The target is a DUF3768 domain-containing protein.

Target sequence: MTNQTEKNSTAQICALNDKFRQTFDAKLGKVVITQVVGCLNTNQLQKLLQAVKQFSDFNENNDPWKEHDMGKIELFDEKFFFKIDYFDRQKYQQGIGSEEPYNVDKTFRVMTIMLASEY

Starting nanobody (VHH), numbered sequentially along the chain: EVQLVESGGGLVQPGGSLRLSCAASGFDVSLFTMGWFRQAPGQEREFVAAIIVPYDITDYSDSAEGRFTISRDNAKNTVYLQMNSLKPEDTGVYFCAREKRGSPHFDFDVWGQGTQVTVSS

Backbone model:
Amino acid sequence: MTNQTEKNSTAQICALNDKFRQTFDAKLGKVVITQVVGCLNTNQLQKLLQAVKQFSDFNENNDPWKEHDMGKIELFDEKFFFKIDYFDRQKYQQGIGSEEPYNVDKTFRVMTIMLASEY
Amino acid sequence: EVQLVESGGGLVQPGGSLRLSCAASGFDVSLFTMGWFRQAPGQEREFVAAIIVPYDITDYSDSAEGRFTISRDNAKNTVYLQMNSLKPEDTGVYFCAREKRGSPHFDFDVWGQGTQVTVSS
């Protein structure tokens, strides 16, 4: 595996993460909100989910791996995170991570939306 | 070539302090979530503290909260655990660990050999 192969994989992972975050595409994974986030009223929850979908504030300090897999959102005087984890599709029940995050056939994504304090 | 080497353990009286060091080689510690774990004889390894990238959130076990502080020196590629107000219950082997990139939360794949901490009168 070369640096060029890793750069191609990173770009693929980033594109999949962006697509999943922006669309909640169930073929790519599932979106989970924590119990505390679930207690937001309907209007607040919709604003938070829209902010997650529209998030674009990635830079070398907060996204050094360039995968767009995590971000921080400040709304309602609270701080929230979204974070995408890559699970092996066949071993998901065992909590086993994916060795091929770029491979949609082998990877099941879980994006968790939580208060920063819950991380 | 990836290695974690812990140091700084020893024998200390109750109420004392120790600072553990975890020197990393083969990777940049600023790019990975790093953690400290401990294990007493006959018990399972237990979580003590983590410093979580990229926002450098620190997380502690209930027993460590308020007494221990995890930190990182990027120039030395080293992670520290400052342990204050030590108790006999803190006795054990302390391990430094690196979280596997992109995997589920707290999935650690690189471990050091450990350093012994003994707290006794």

All structures and outcomes here are computed predictions, and none has been confirmed by experiment.

## Variant 1: Gly102His

Gly102His, in the binder's CDR3, comes out far ahead of the starting design in the prediction. Glycine has no side chain and offers only a backbone hydrogen bond to target Tyr86. Histidine instead lies against target Glu67, Tyr86 and Pro101 and hydrogen-bonds to Glu67. Nearby, binder Pro104 gains contact with target Asp85, while binder His105 loses contact with target Tyr119. The gain probably comes from filling unused space with a ring that can both pack and donate a hydrogen bond. The edit is carried forward.

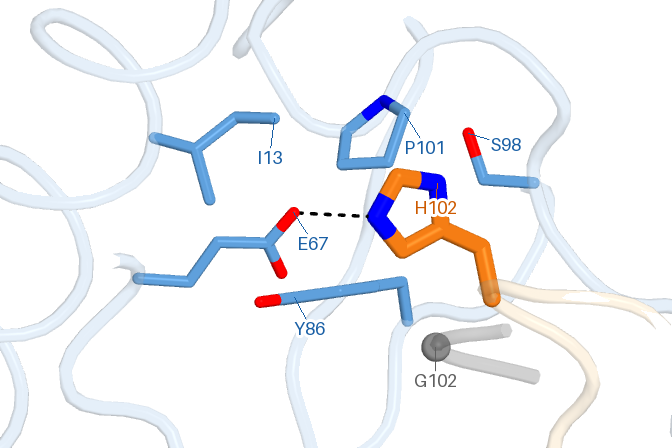
Gly102His, with the old residue in gray, the new side chain in orange, and target Ile13, Glu67, Tyr86, Ser98 and Pro101 in blue. Only one of the repeated predictions is pictured each time, with dashes for its possible hydrogen bonds; the text goes by what most predictions agree on, which may be fewer bonds.

## Variant 2: Tyr55Phe

Tyr55Phe, in CDR2, is expected to hurt. The tyrosine nestles among target Asn62, Met70, Gly71, Lys72 and Phe81 and hydrogen-bonds to the backbone of Lys72. Phenylalanine, the same ring without the hydroxyl, keeps most of the packing but loses that bond and the Gly71 contact. This suggests that the hydroxyl helps seat the ring, and tyrosine stays.

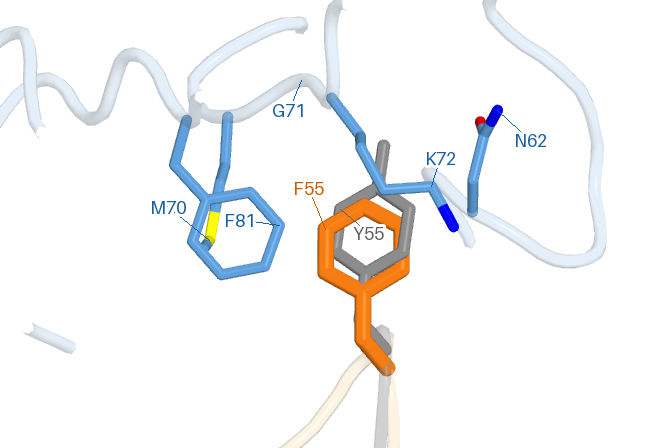
Tyr55Phe beside target Asn62, Met70, Gly71, Lys72 and Phe81.

## Variant 3: His102Asp

His102Asp falls far behind the best design so far in the prediction. Histidine's hydrogen bond partner is target Glu67, so aspartate would bring one negative charge close to another while removing the ring that rests on target Tyr86 and Pro101. Repulsion and lost packing are plausible causes, but the variant cannot be placed reliably on the target, so its contacts are unknown.

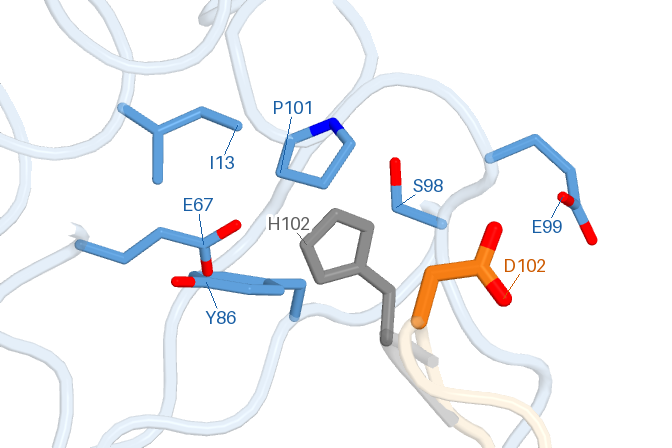
His102Asp laid onto the earlier design's pose, with target Glu67, Tyr86, Glu99 and Pro101.

## Variant 4: Lys100Asn

The CDR3 edit Lys100Asn is expected to hurt a great deal. Lysine forms a salt bridge with target Glu99, whereas the shorter, neutral asparagine finds no lasting partner on the target. The position appears to need lysine's reach, its positive charge, or both.

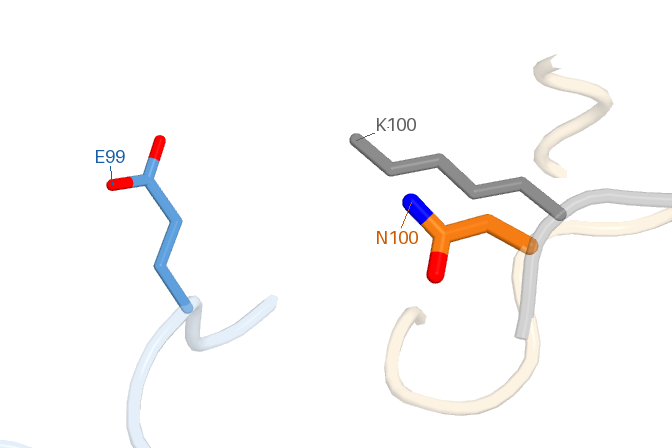
Lys100Asn with target Glu99.

## Variant 5: Ile57Lys

With Ile57Lys in CDR2, the design comes out behind in the prediction. Isoleucine touches the aromatic target residues Phe81 and Tyr119. Lysine stays against Tyr119 and hydrogen-bonds to its backbone, but lets go of Phe81. Elsewhere, binder Arg101 gains a salt bridge with target Asp69. The added polar contacts apparently do not make up for the lost hydrophobic one.

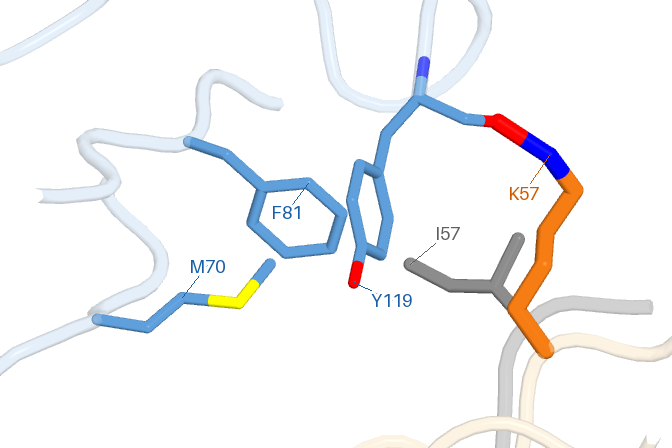
Ile57Lys near target Met70, Phe81 and Tyr119.

## Variant 6: Ile52Arg

Ile52Arg, also in CDR2, is expected to help. Both side chains rest against target Tyr119, so the contacts alone do not explain the gain. Arginine's flat, positive end generally pairs well with aromatic rings, and it may also suit the acidic end of the target chain, where Tyr119 sits. Arg52 joins His102 in the best design so far.

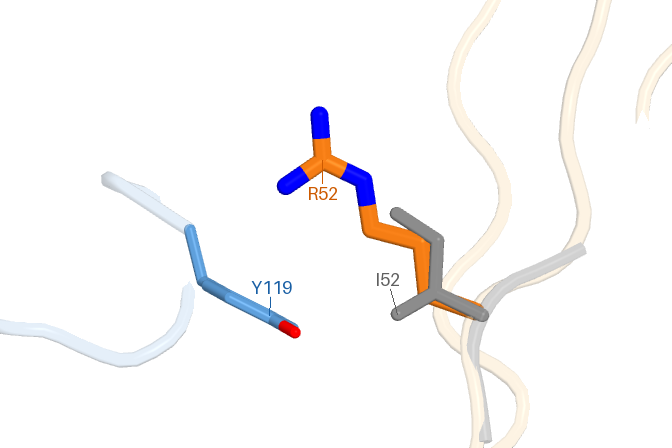
Ile52Arg next to target Tyr119.

## Variant 7: Arg101Leu

The prediction puts Arg101Leu, in CDR3, far behind. The binder's arginine does double duty, lying along target Trp65 and forming a salt bridge with target Glu67. Leucine preserves the tryptophan contact but has nothing to offer the carboxylate, which points to the charge pair as an important part of this residue's contribution.

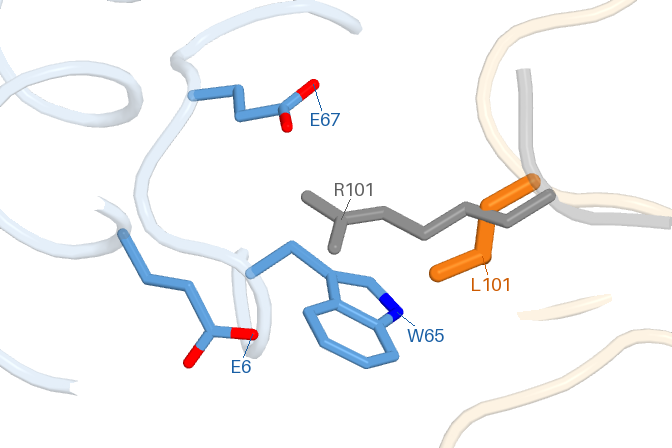
Arg101Leu with target Glu6, Trp65 and Glu67.

## Variant 8: Tyr55Ile

Tyr55Ile is expected to hurt badly. Tyrosine spans the target surface from Asn62 to Phe81 and bonds to the backbone of target Lys72. Isoleucine is hydrophobic too, but it is short, branched and without a hydroxyl, so it probably cannot cover the same ground. The modelled complex is too uncertain to show which contacts survive.

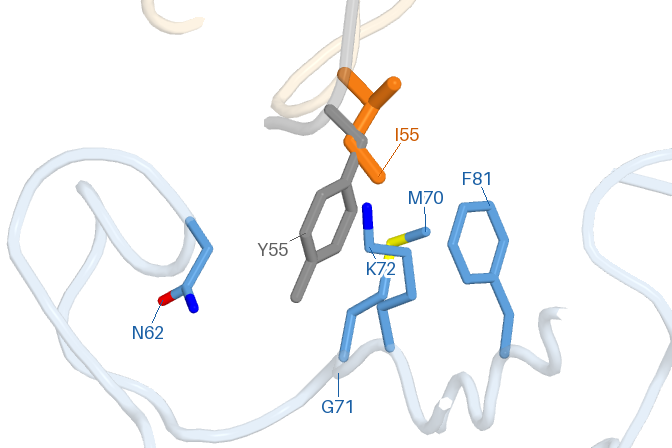
Tyr55Ile with target Asn62, Met70, Gly71, Lys72 and Phe81.

## Variant 9: Tyr55Lys

Tyr55Lys comes out far behind in the prediction. It replaces a broad, rigid ring with a flexible chain and would put a positive charge near target Lys72. Either change could be costly, although losing the ring is the feature it shares with the isoleucine variant. No dependable binding arrangement emerges, so this reading rests on chemistry alone.

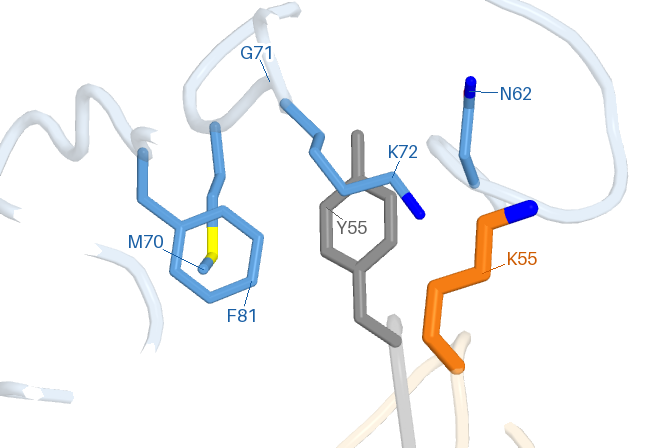
Tyr55Lys laid onto the earlier design's pose, with target Asn62, Met70, Gly71, Lys72 and Phe81.

## Variant 10: Pro54Leu

In CDR2, Pro54Leu is expected to hurt. Leucine meets target Asn62 and Pro64 just as proline does, but the neighboring binder Tyr55 loses its contacts with target Asn62 and Gly71 and its hydrogen bond to the target Lys72 backbone. A salt bridge gained between binder Arg101 and target Asp69 does not rescue the variant. Proline restricts the backbone and may hold this loop in a shape that fits the target.

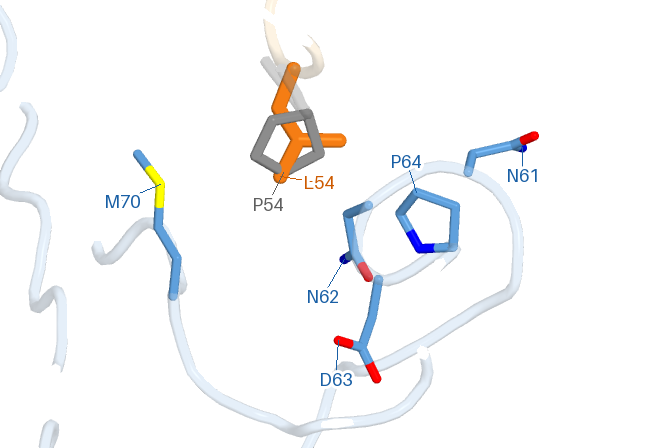
Pro54Leu beside target Asn61, Asn62, Asp63, Pro64 and Met70.

## Variant 11: His102Leu

His102Leu trails the best design so far in the prediction. Leucine still leans on target Tyr86 and Pro101, but gives up both the packing and the hydrogen bond with target Glu67. Nonpolar bulk seems to do only part of histidine's job at a site that also presents a carboxylate.

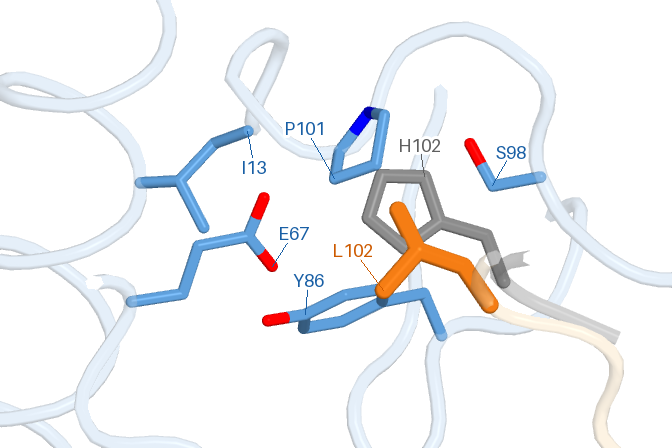
His102Leu with target Ile13, Glu67, Tyr86, Ser98 and Pro101.

## Variant 12: Ile57Tyr

Ile57Tyr is expected to hurt. The larger side chain keeps contact with target Tyr119, reaches target Ala116 and Ser117, and hydrogen-bonds to the Ser117 backbone, while binder Arg101 gains a salt bridge with target Asp69. Like lysine at this position, however, it leaves target Phe81. That shared loss suggests that touching Phe81 is worth more than the new contacts.

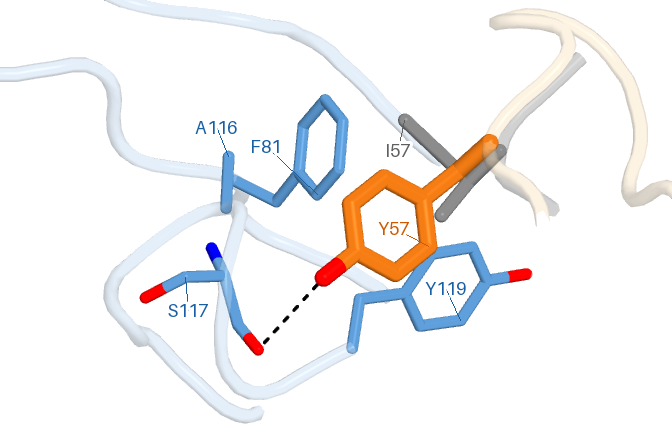
Ile57Tyr near target Phe81, Ala116, Ser117 and Tyr119.

## Variant 13: Pro54Thr

Pro54Thr lands behind in the prediction. Threonine retains the contacts with target Asn62 and Pro64, and new hydrogen bonds appear from binder Arg52 to target Tyr119 and from binder Tyr55 to target Asn62. These changes do not account for the setback. A looser loop without proline is one possible cause.

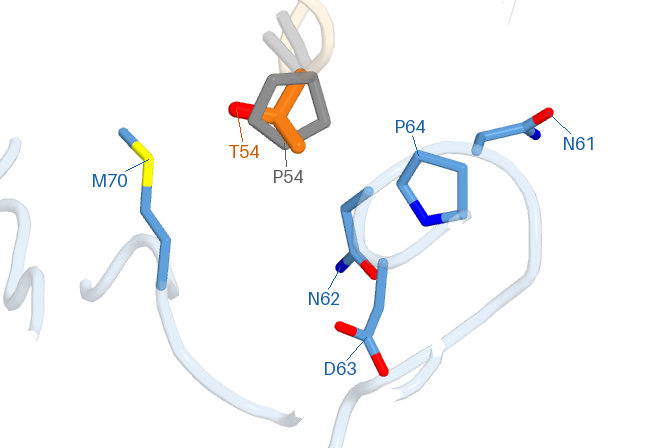
Pro54Thr with target Asn61, Asn62, Asp63, Pro64 and Met70.

## Variant 14: Tyr55Met

Tyr55Met is expected to hurt severely. Methionine reaches target Asn62, Gly71, Lys72 and Phe81, but loses target Met70 and the hydrogen bond to the Lys72 backbone. Binder Pro54 picks up a Met70 contact instead. Phenylalanine also lacks the hydrogen bond yet costs less, so the flat aromatic ring probably matters in its own right.

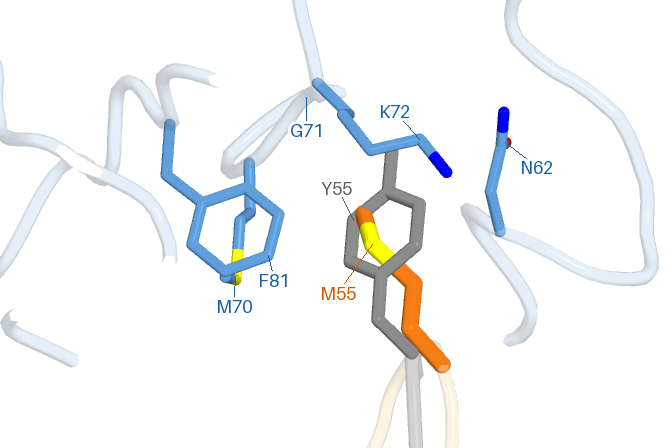
Tyr55Met beside target Asn62, Met70, Gly71, Lys72 and Phe81.

## Variant 15: Pro54Met

Pro54Met leaves the design far behind in the prediction. Methionine keeps proline's contacts with target Asn62 and Pro64 and adds target Met70, so the contacts give no clear reason for so large a drop. Together with the leucine and threonine variants, it suggests that proline's compact, rigid shape counts for more than extra surface.

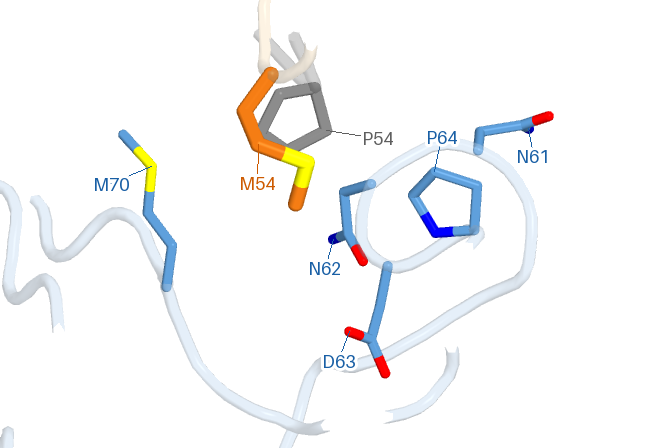
Pro54Met near target Asn61, Asn62, Asp63, Pro64 and Met70.

## Variant 16: Ile57Glu

Ile57Glu comes out about level with the best design so far in the prediction. Despite its charge, glutamate touches target Phe81 and Tyr119 as isoleucine does, presumably through the carbon portion of its side chain. This fits the idea that the position tolerates different chemistry as long as both aromatic contacts remain. The edit is not carried forward.

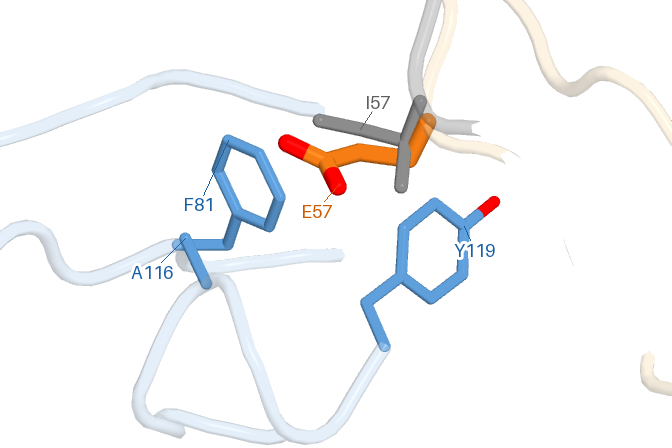
Ile57Glu with target Phe81, Ala116 and Tyr119.

## Variant 17: Leu31Lys

Leu31Lys, in CDR1, is expected to help. Both residues sit against target Pro64 and Trp65 and hydrogen-bond to Trp65 through their backbone, so no new contact explains the improvement. Lysine's long carbon chain can stand in for leucine's, and its charged tip may be better suited to solvent and to the acidic residues in this target loop. Lys31 is carried forward with Arg52 and His102.

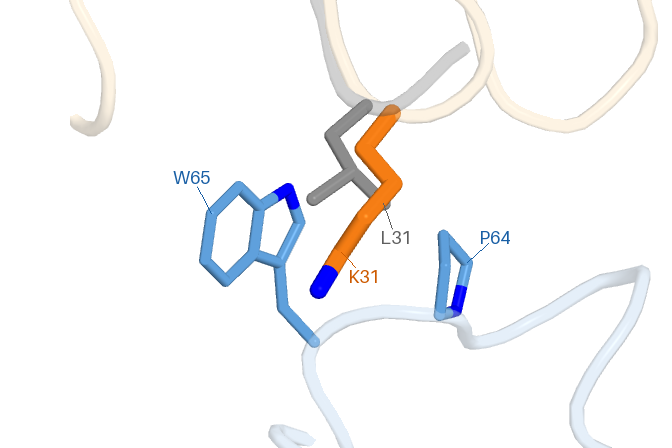
Leu31Lys next to target Pro64 and Trp65.

## Variant 18: Arg101Tyr

Arg101Tyr falls far behind in the prediction. Tyrosine keeps both of arginine's partners, lying against target Trp65 and hydrogen-bonding to target Glu67, but a neutral bond now replaces the salt bridge. Read alongside the leucine variant, this implies that the positive charge itself matters here.

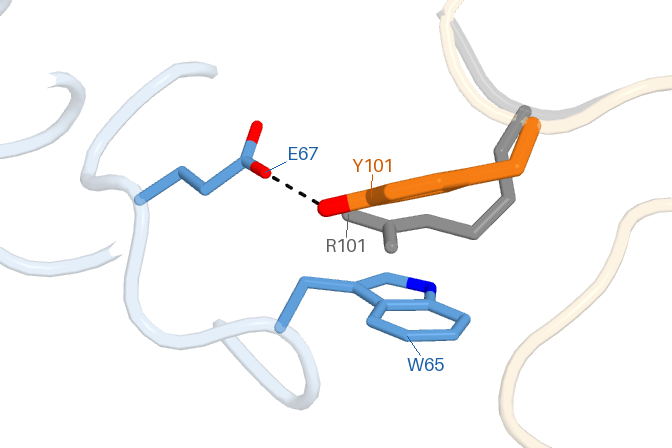
Arg101Tyr with target Trp65 and Glu67.

## Variant 19: His102Trp

His102Trp is expected to make little difference. Like histidine, tryptophan hydrogen-bonds to target Glu67 and rests on target Tyr86 and Pro101. It trades packing against Glu67 for contacts with target Ile13 and Glu99. Both residues are aromatic with a ring NH, which seems to be what the site favors, and the larger ring brings no clear advantage. Histidine stays.

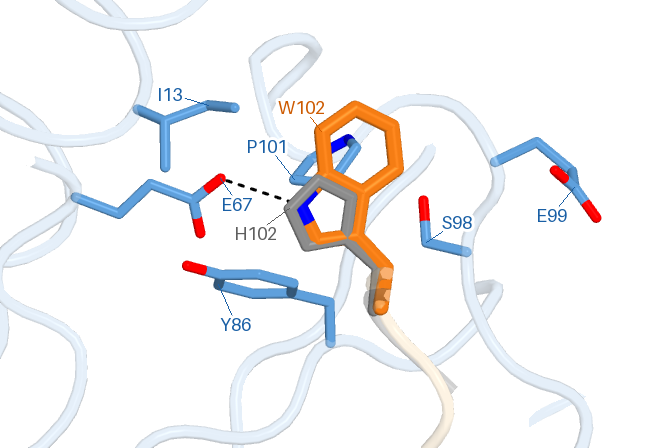
His102Trp beside target Ile13, Glu67, Tyr86, Ser98, Glu99 and Pro101.

## The best design and what the target favors

The best design overall carries Leu31Lys/Ile52Arg/Gly102His. It comes out far ahead of the starting nanobody in the prediction, and its interface is modelled with confidence.

Final sequence: EVQLVESGGGLVQPGGSLRLSCAASGFDVSKFTMGWFRQAPGQEREFVAAIRVPYDITDYSDSAEGRFTISRDNAKNTVYLQMNSLKPEDTGVYFCAREKRHSPHFDFDVWGQGTQVTVSS

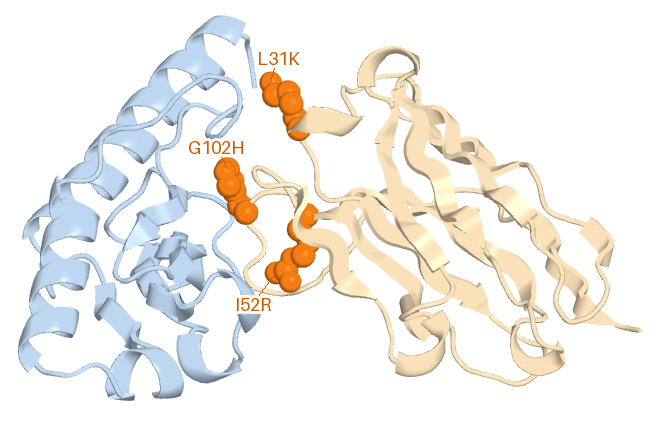
The whole final complex, with the target in pale blue, the binder in pale orange and the side chains of Leu31Lys/Ile52Arg/Gly102His as orange spheres.

The predictions favor a CDR3 that answers the target's acidic loops with positive charge. Binder Lys100 pairs with target Glu99, and binder Arg101 pairs with target Glu67 while lying against target Trp65. Every neutral replacement tried at these positions carries a large predicted cost. Binder position 102 does best with an aromatic hydrogen bond donor, histidine or tryptophan, that reaches target Glu67, Tyr86 and Pro101. Leucine is less suitable there, and glycine and aspartate much less so.

In CDR2, the predictions favor tyrosine at position 55, with its ring against the target surface around Met70 and Phe81 and a hydrogen bond to the target Lys72 backbone. Proline is preferred just before it, probably for loop shape. Binder position 57 accepts isoleucine or glutamate, both of which touch target Phe81 and Tyr119. Long, positive side chains are favored over the aliphatic ones tried at binder position 52, beside target Tyr119, and at position 31 in CDR1, beside target Pro64 and Trp65.

The changes to avoid, by these predictions, are neutralizing the CDR3 salt bridges, removing the ring or hydroxyl of binder Tyr55, replacing binder Pro54, and trading the contact between binder position 57 and target Phe81 for new hydrogen bonds.